The target is a bacterial Fumarase C C-terminal domain-containing protein.

Target sequence: MGLEARKDNIKRHLEDSLMTVTALTPKLGYDRAVQVAMTAFEKNISLREAVIILGLLSAEEFDDAVKFERMLGYKR

Starting antibody Fv, with heavy (H:) and light (L:) chains each numbered sequentially: VH: QVQLQQSGPELVKPGASVKISCKASGYNFIYKFINWVKQRPGQGLEWIGRIVAIRDHTNYSEKFKGKATLTADKSSSTAYMHLSSLTSVDSAVYFCARQGTGGGSFDAMDYWGQGTSVTVSS VL: DILLTQSPAILSVSPGERVSLSCRASQSIEDKLHWYQQRTNGSPRPLIKYASTLESGIPSRFSGSGSGTDFTLNINSVESEDIADYFCQQNFGMISTFGAGTKLELK

Predicted complex (target, then binder):
Amino acid sequence: MGLEARKDNIKRHLEDSLMTVTALTPKLGYDRAVQVAMTAFEKNISLREAVIILGLLSAEEFDDAVKFERMLGYKR
Amino acid sequence: QVQLQQSGPELVKPGASVKISCKASGYNFIYKFINWVKQRPGQGLEWIGRIVAIRDHTNYSEKFKGKATLTADKSSSTAYMHLSSLTSVDSAVYFCARQGTGGGSFDAMDYWGQGTSVTVSS
Amino acid sequence: DILLTQSPAILSVSPGERVSLSCRASQSIEDKLHWYQQRTNGSPRPLIKYASTLESGIPSRFSGSGSGTDFTLNINSVESEDIADYFCQQNFGMISTFGAGTKLELK
Repeated sequence: MGLEARKDNIKRHLEDSLMTVTALTPKLGYDRAVQVAMTAFEKNISLREAVIILGLLSAEEFDDAVKFERMLGYKR
Repeated sequence: QVQLQQSGPELVKPGASVKISCKASGYNFIYKFINWVKQRPGQGLEWIGRIVAIRDHTNYSEKFKGKATLTADKSSSTAYMHLSSLTSVDSAVYFCARQGTGGGSFDAMDYWGQGTSVTVSS
Repeated sequence: DILLTQSPAILSVSPGERVSLSCRASQSIEDKLHWYQQRTNGSPRPLIKYASTLESGIPSRFSGSGSGTDFTLNINSVESEDIADYFCQQNFGMISTFGAGTKLELK
């Protein structure tokens, strides 16, 4: 695979990860939520761990955000 | 109740190394950072770096890269700082301090150890 | 690194005076500034987090203000127990720094 095909694969992974991190955007904003997803992928850690190492959320704040999004989220 | 208990005073010769411990209790060790802070006699506070036991992720002040190495042991809830190639300017009290994350940032350091005195004798 | 400049370096006061301690950042740090008190032979303790939020257990005579580059710690009516060194600290991004401190002493 060439460089262009790798960029396309990375972009698709980021887009799929953004759908899983929509819960974080209200607290962090879009750019930070993307950063969390990229960090979790690059370091092979959970999104929960990534928010902590980036200094963005507590574990409890993450859990609350995910719970709230699940209550809202299935229609989209 | 949250407590950080540091190891005792060190008297060492120039060129030696020292390893200081900071044992945490009263909270879940892996979800909070431990910061290390230097204070020479009669001087201010200098931030050395921080560690969290998630993949031993660290941040270092540029000044202390190559001088300090931070590690953590999840099983004993203990953070360590290794200081190498000691000289007289390394004589100081060294504090560990707990730091949470939240609201999009690193919090204030809320609980501090008692400090560990390191004296490098000529 | 983000430089924090504290002034004055030493402030001599009488009990009951209102004092203001300054901390200036070399670039905008938003509200990511914390204040600490350190009494002689003691460990530092947090006073104010995020520029203006009083830490639990800290007397209401302490307050903080500012954002961006200019920050102030106020002590409304100084008590003898407030004689200490005061440090500001920034947590903007991944690298933290402290100011050099202000020593508060009795006249």

All structures and effects on binding described here are computed predictions, not measurements.

Round 1 tests H:G104L, which looks in silico like a large downgrade from the starting design, the first running best. H:G104, in CDR-H3, makes a main-chain hydrogen bond with L56 in a target loop (target residues carry no prefix). The variant cannot be placed on the target with confidence, so it has no contacts to compare. Leucine allows fewer backbone conformations than glycine, and the loop may not accommodate it in this sequence context.

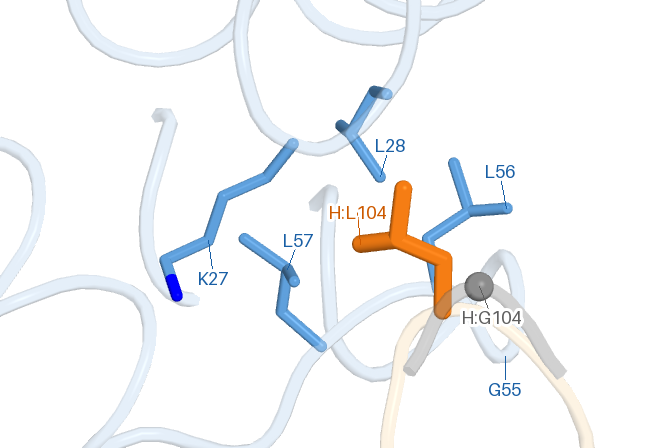
H:G104L laid onto the earlier pose near L28 and L56, with the old side chain gray, the new one orange and target residues blue. These views use one predicted model apiece and draw its polar contacts as dashes; the text counts only contacts that most of the models share.

In round 2, the H:I54H variant is predicted to lose much of the running best's binding strength. H:I54, in CDR-H2, lies against E49, I52 and I53 on a target helix. With histidine there, no reliable pose emerges. A flat, polar ring is probably a poor substitute for a branched hydrocarbon beside the target's isoleucines.

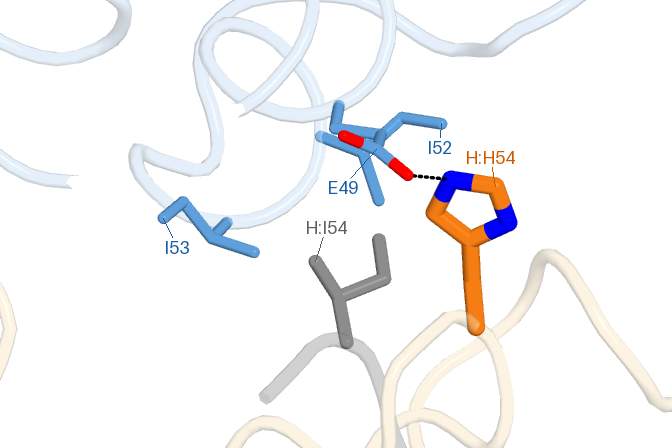
H:I54H with target residues E49, I52 and I53.

Round 3 combines H:Y31F/H:G103Y/H:G104E, and the computed verdict is strongly destabilizing for binding. In the running best, H:Y31 of CDR-H1 hydrogen-bonds to R48 and touches I52 and A59, while the backbones of H:G103 and H:G104 bond to E61 and L56. The variant has no dependable placement. It removes the tyrosine hydroxyl and puts large side chains into a glycine-rich loop, and these effects cannot be separated.

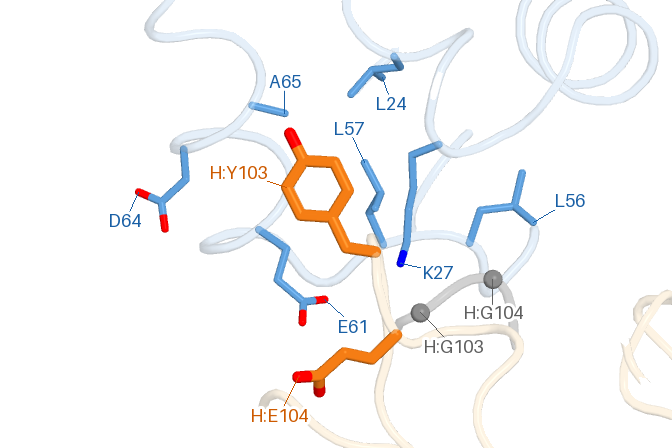
H:G103Y and H:G104E with target residues including K27, L56, L57 and E61.

Round 4 checks H:F106S, and the prediction is a large downgrade. H:F106, in CDR-H3, rests against L54 and G55 and shares a main-chain hydrogen bond with G55. Serine could in principle keep that bond, yet the modelled complex becomes uncertain. This suggests that nonpolar bulk matters here, either to cover the target or to support the loop.

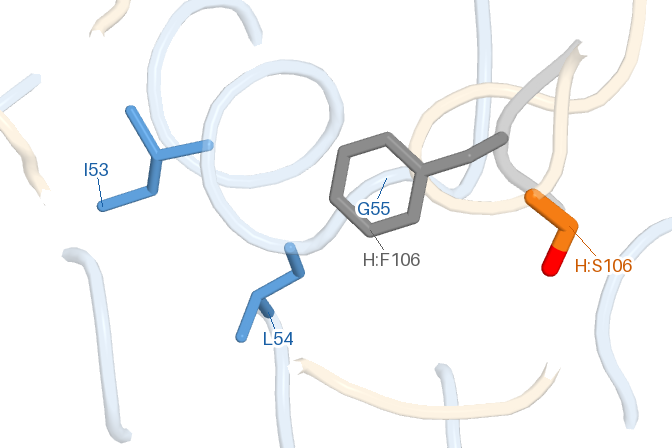
H:F106S laid onto the earlier pose beside I53, L54 and G55.

In round 5, the L:S96D variant gains predicted strength and becomes the running best. Neither serine nor aspartate at this CDR-L3 position makes a lasting contact with the target, so the residue's own contacts do not explain the gain. An indirect effect on the neighboring loops is possible. L:S96D is carried forward.

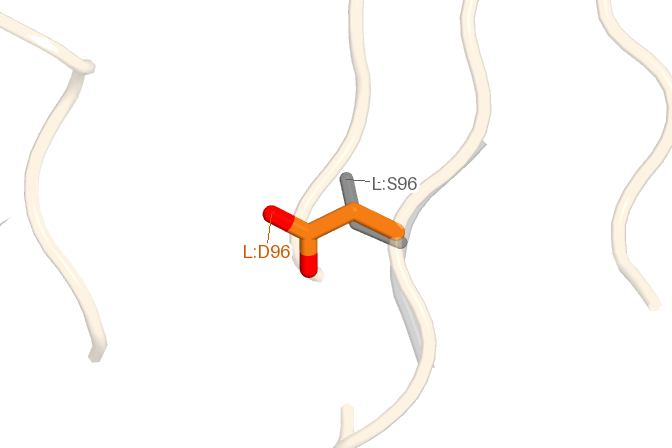
L:S96D, with no target residue near enough to be drawn.

Round 6 brings H:I30T/H:Y31E/H:G104L, predicted to be strongly destabilizing for binding. In the running best, H:I30 has no regular target partner, H:Y31 hydrogen-bonds to R48 and lies against R48, I52 and A59, and the H:G104 backbone bonds to R32 as well as L56. The variant yields no trustworthy pose. It contains the leucine that fared badly in round 1, so it says little about the other two edits.

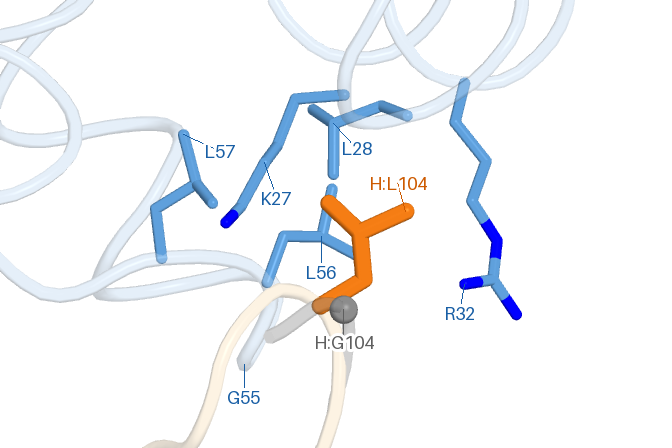
H:G104L laid onto the earlier pose near L28, R32 and L56.

Round 7 tries H:I54F, which looks in silico like another large downgrade. The isoleucine's fit against E49, I52 and I53 gives way to a complex that cannot be modelled with confidence. Phenylalanine is hydrophobic, so polarity alone is unlikely to account for both this result and the histidine result. Both residues bring a ring, and the site more probably selects for a compact aliphatic shape.

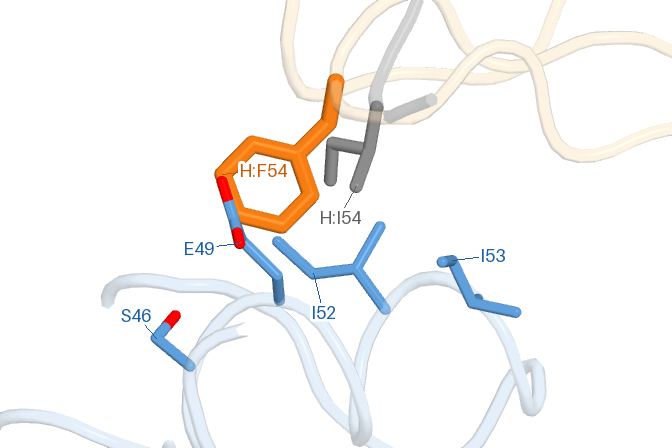
H:I54F laid onto the earlier pose beside E49, I52 and I53.

In round 8, the H:Y31E/H:F33Y/H:G104L variant falls far below the running best in predicted strength. The edits alter the contacts of H:Y31 around R48, the nonpolar contact of H:F33 in CDR-H1 with I52 and I53, and the glycine whose backbone bonds to R32 and L56. No reliable pose shows what replaces them. H:G104L is again present, and the effects of the CDR-H1 edits remain unresolved.

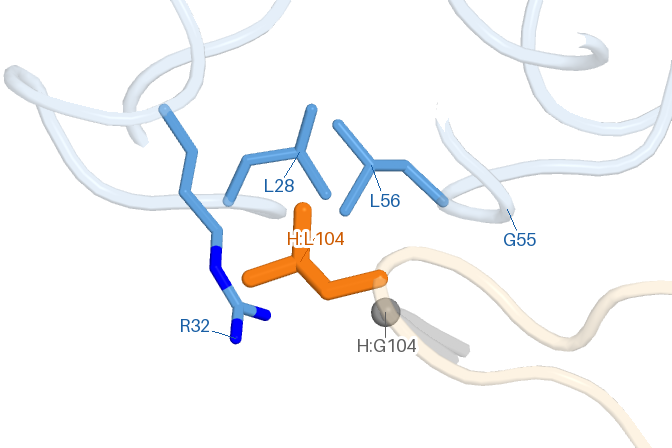
H:G104L laid onto the earlier pose with L28, R32, G55 and L56.

Round 9 combines H:Y31I/H:R55Y/H:G102E, with a computed verdict of strongly destabilizing. Isoleucine cannot make the hydrogen bond from H:Y31 to R48. H:R55, in CDR-H2, has been bonding to the backbone of N44 and leaning on I45, while H:G102 in CDR-H3 only grazes L56, L57, S58 and E61. The variant's placement is uncertain. A glutamate near E61 could be repelled, but any of the edits might be responsible.

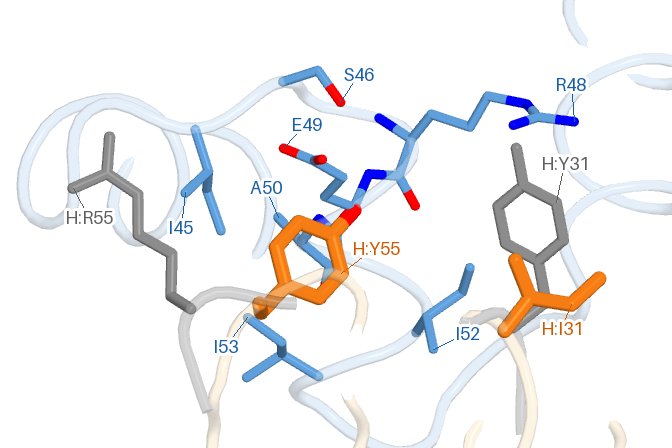
H:R55Y and H:Y31I laid onto the earlier pose near I45, R48, E49 and I52.

Round 10 checks H:Y31E/H:F33Y/H:D107N, and it looks in silico like an upgrade. H:E31 forms a salt bridge with R48 in place of the tyrosine's hydrogen bond, keeping the contact with A59 and giving up I52. H:Y33 also leaves I52, but stays against I53 and adds a hydrogen bond to its backbone. Position H:107, in CDR-H3, has no consistent target contact as aspartate or asparagine. Elsewhere, the bond from H:G104 to R32 and the contact of L:M94 with L54 disappear.

The new polar pairings are chemically well matched, but the gain belongs to the edits as a group. All three are carried into the new running best.

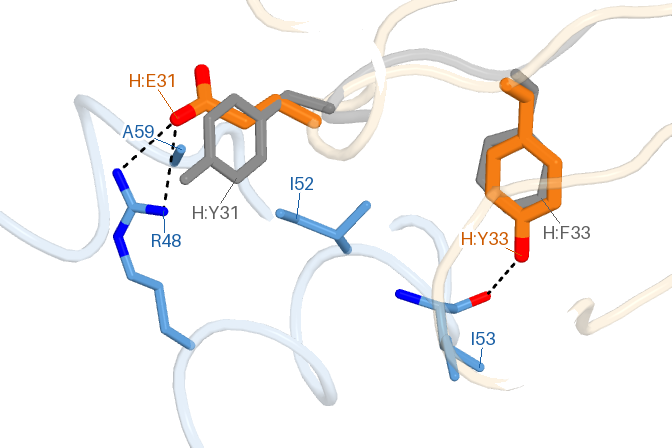
H:Y31E and H:F33Y with target residues R48, I52, I53 and A59.

In round 11, the H:E31V variant is predicted to lose a great deal of strength. Valine touches I52 and A59 but cannot form the salt bridge to R48. CDR-H2 shifts too: H:R55 trades its bond to the N44 backbone for a salt bridge with E49, and H:I54 loses a contact with I45. H:F106 gains contact with L54. The new contacts do not compensate, which suggests that R48 needs a polar partner at H:31.

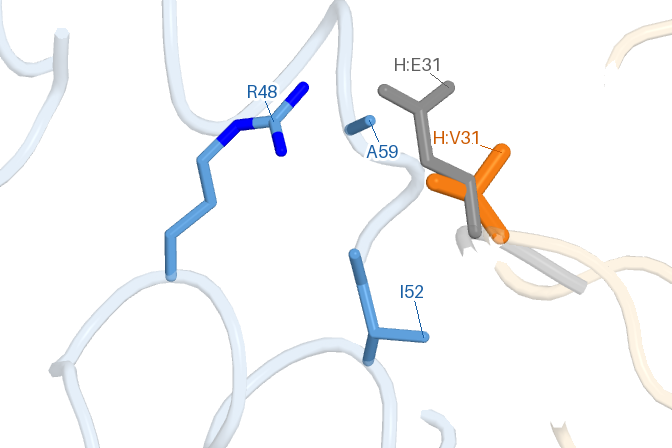
H:E31V with target residues R48, I52 and A59.

Round 12 makes the edit H:S105M, predicted to be strongly destabilizing for binding. Methionine keeps this CDR-H3 position's main-chain hydrogen bond with G55 and adds some packing against that residue. However, H:I54 loses I45 and I53, and H:R55 again leaves N44 for E49. The longer side chain may nudge the antibody out of position, so that a local gain costs contacts in another loop.

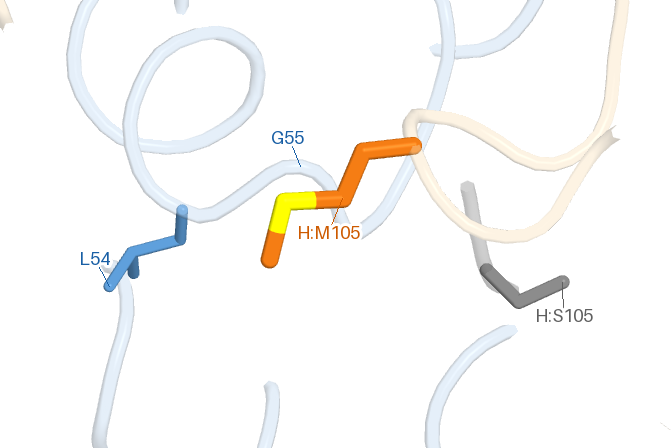
H:S105M beside L54 and G55, with the old binder laid onto the new pose.

Round 13 checks H:F106L, which looks in silico like a wash. Leucine reproduces both the main-chain hydrogen bond and the packing that phenylalanine has with G55. Set beside the serine result, obtained in an earlier background, this suggests that the position needs a sizeable hydrophobic side chain but not necessarily an aromatic one. The running best keeps H:F106.

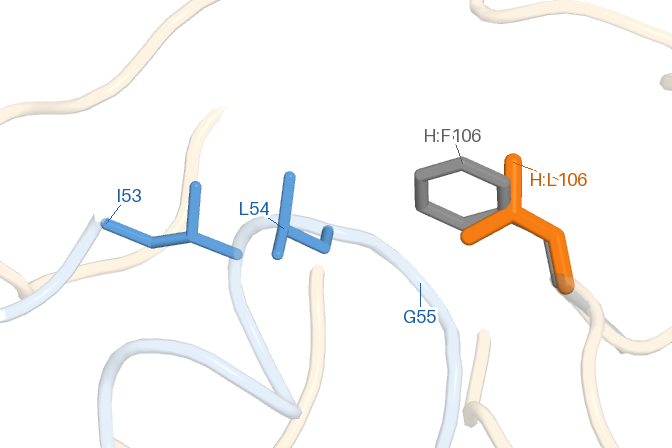
H:F106L with target residues I53, L54 and G55.

In round 14, the H:G104L variant gains predicted strength over the running best and is carried forward. Leucine retains the main-chain hydrogen bond with L56 and reaches L28 and R32 on the target's helical surface. It offers a hydrophobic partner to L28, and perhaps to the hydrocarbon stem of R32, which glycine cannot do.

The same edit was present in the heavy predicted losses of rounds 1, 6 and 8. The present variant differs from that of round 8 only by H:D107N, so that edit appears to make the leucine acceptable in this background. It may change how CDR-H3 folds, although the target contacts do not show a mechanism.

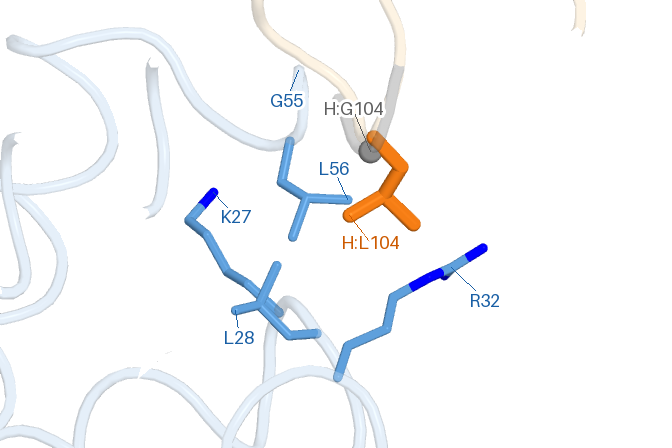
H:G104L with target residues including L28, R32 and L56.

Round 15 introduces H:I30T alone, and the computed verdict is neutral for binding. Neither isoleucine nor threonine at this CDR-H1 position engages the target consistently, which probably explains why a smaller, more polar residue is tolerated. The edit is not kept.

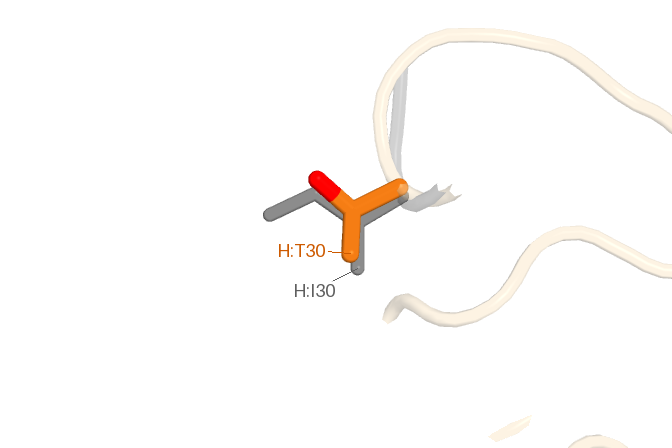
H:I30T, with no target residue close enough to appear.

Round 16 checks L:N91S, and the prediction is essentially no change. This CDR-L3 position has no persistent target contact before or after, and one small polar side chain seems to serve as well as another. The running best retains L:N91.

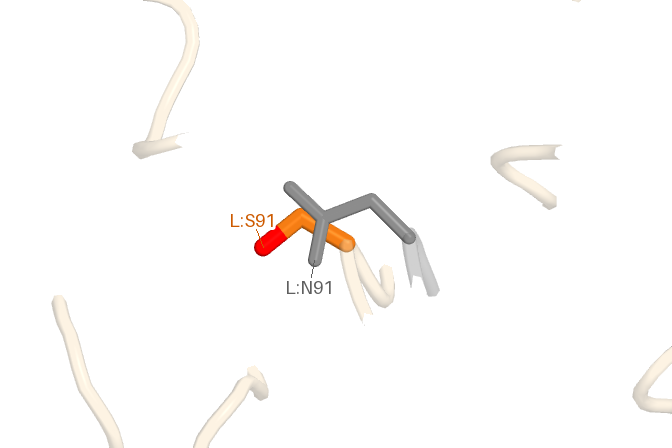
L:N91S, with no target residue within drawing range.

In round 17, the H:L104I variant roughly keeps the predicted strength of the running best. Isoleucine meets L28 and R32 as leucine does and preserves the main-chain bond with L56. In this background the site appears to accept an aliphatic side chain of this size with either branching pattern. Leucine stays.

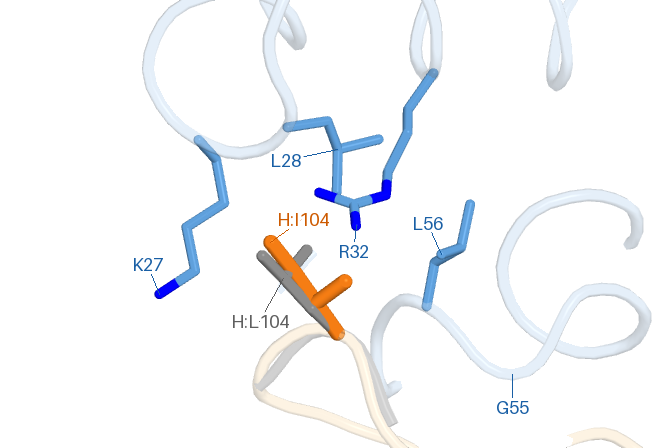
H:L104I with target residues including L28, R32 and L56.

Round 18 makes the edit H:G102K, predicted to be strongly destabilizing for binding. The glycine skims L56, L57, S58 and E61, and with lysine the complex has no credible pose, despite the chance of pairing with E61. The oppositely charged glutamate also fared badly here in round 9, though alongside other edits. Lack of room, or a need for glycine's backbone freedom, would fit both results.

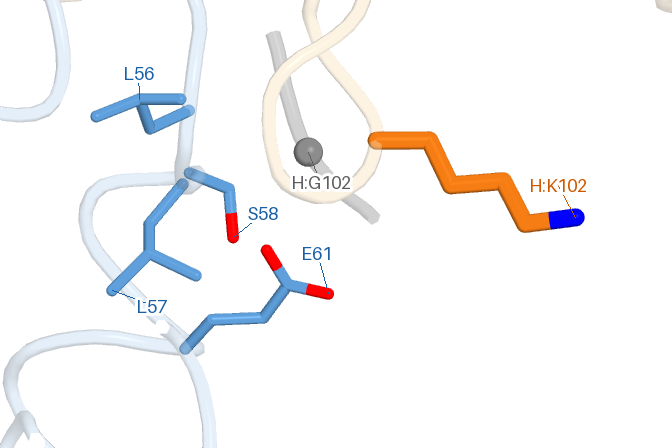
H:G102K laid onto the earlier pose near L56, L57, S58 and E61.

The best design overall is the one from round 14, carrying H:Y31E/H:F33Y/H:G104L/H:D107N/L:S96D. It has a confidently modelled interface and is predicted to bind far better than the starting design.

Final sequences: VH: QVQLQQSGPELVKPGASVKISCKASGYNFIEKYINWVKQRPGQGLEWIGRIVAIRDHTNYSEKFKGKATLTADKSSSTAYMHLSSLTSVDSAVYFCARQGTGGLSFNAMDYWGQGTSVTVSS VL: DILLTQSPAILSVSPGERVSLSCRASQSIEDKLHWYQQRTNGSPRPLIKYASTLESGIPSRFSGSGSGTDFTLNINSVESEDIADYFCQQNFGMIDTFGAGTKLELK

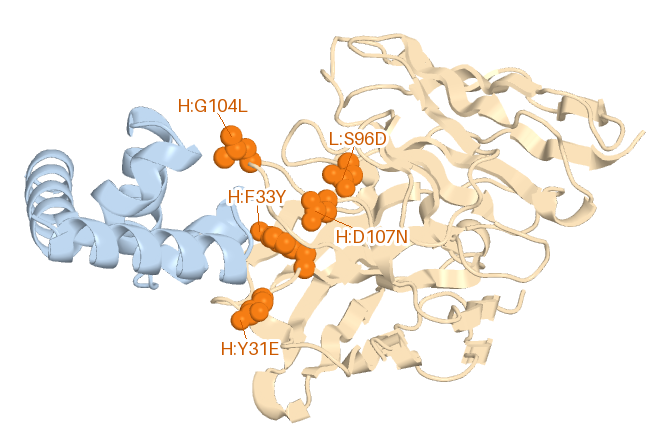
The final complex, with the target pale blue, the binder pale orange and the side chains that differ from the start as orange spheres.

Against this target, the predictions favor a heavy chain that grips both the helix running through R48 to I53 and the loop after it. On the helix, they favor a polar partner for R48 at H:31, glutamate in the best design, and a compact aliphatic residue at H:54 against I45, E49, I52 and I53. The best design also has tyrosine at H:33 bonding to the I53 backbone, H:H57 against I53, and H:R55 bonding to the N44 backbone.

Along the target loop, recognition is largely through the main chain: H:T101 bonds to L57 and S58, H:L104 to L56 and H:S105 to G55, while the H:G103 backbone reaches E61 just beyond and L:M94 touches L54. The predictions favor glycine at H:102, a small residue at H:105 and a sizeable hydrophobe at H:106. Leucine or isoleucine at H:104 adds contact with L28 and R32, but is favored only in the background containing H:N107. That residue and L:D96 are worth retaining although neither has a steady target partner.

The predictions argue against rings at H:54, valine at H:31, long side chains at H:102 or H:105, and serine at H:106. They also argue against discarding a CDR-H3 edit for good after testing it in only one background.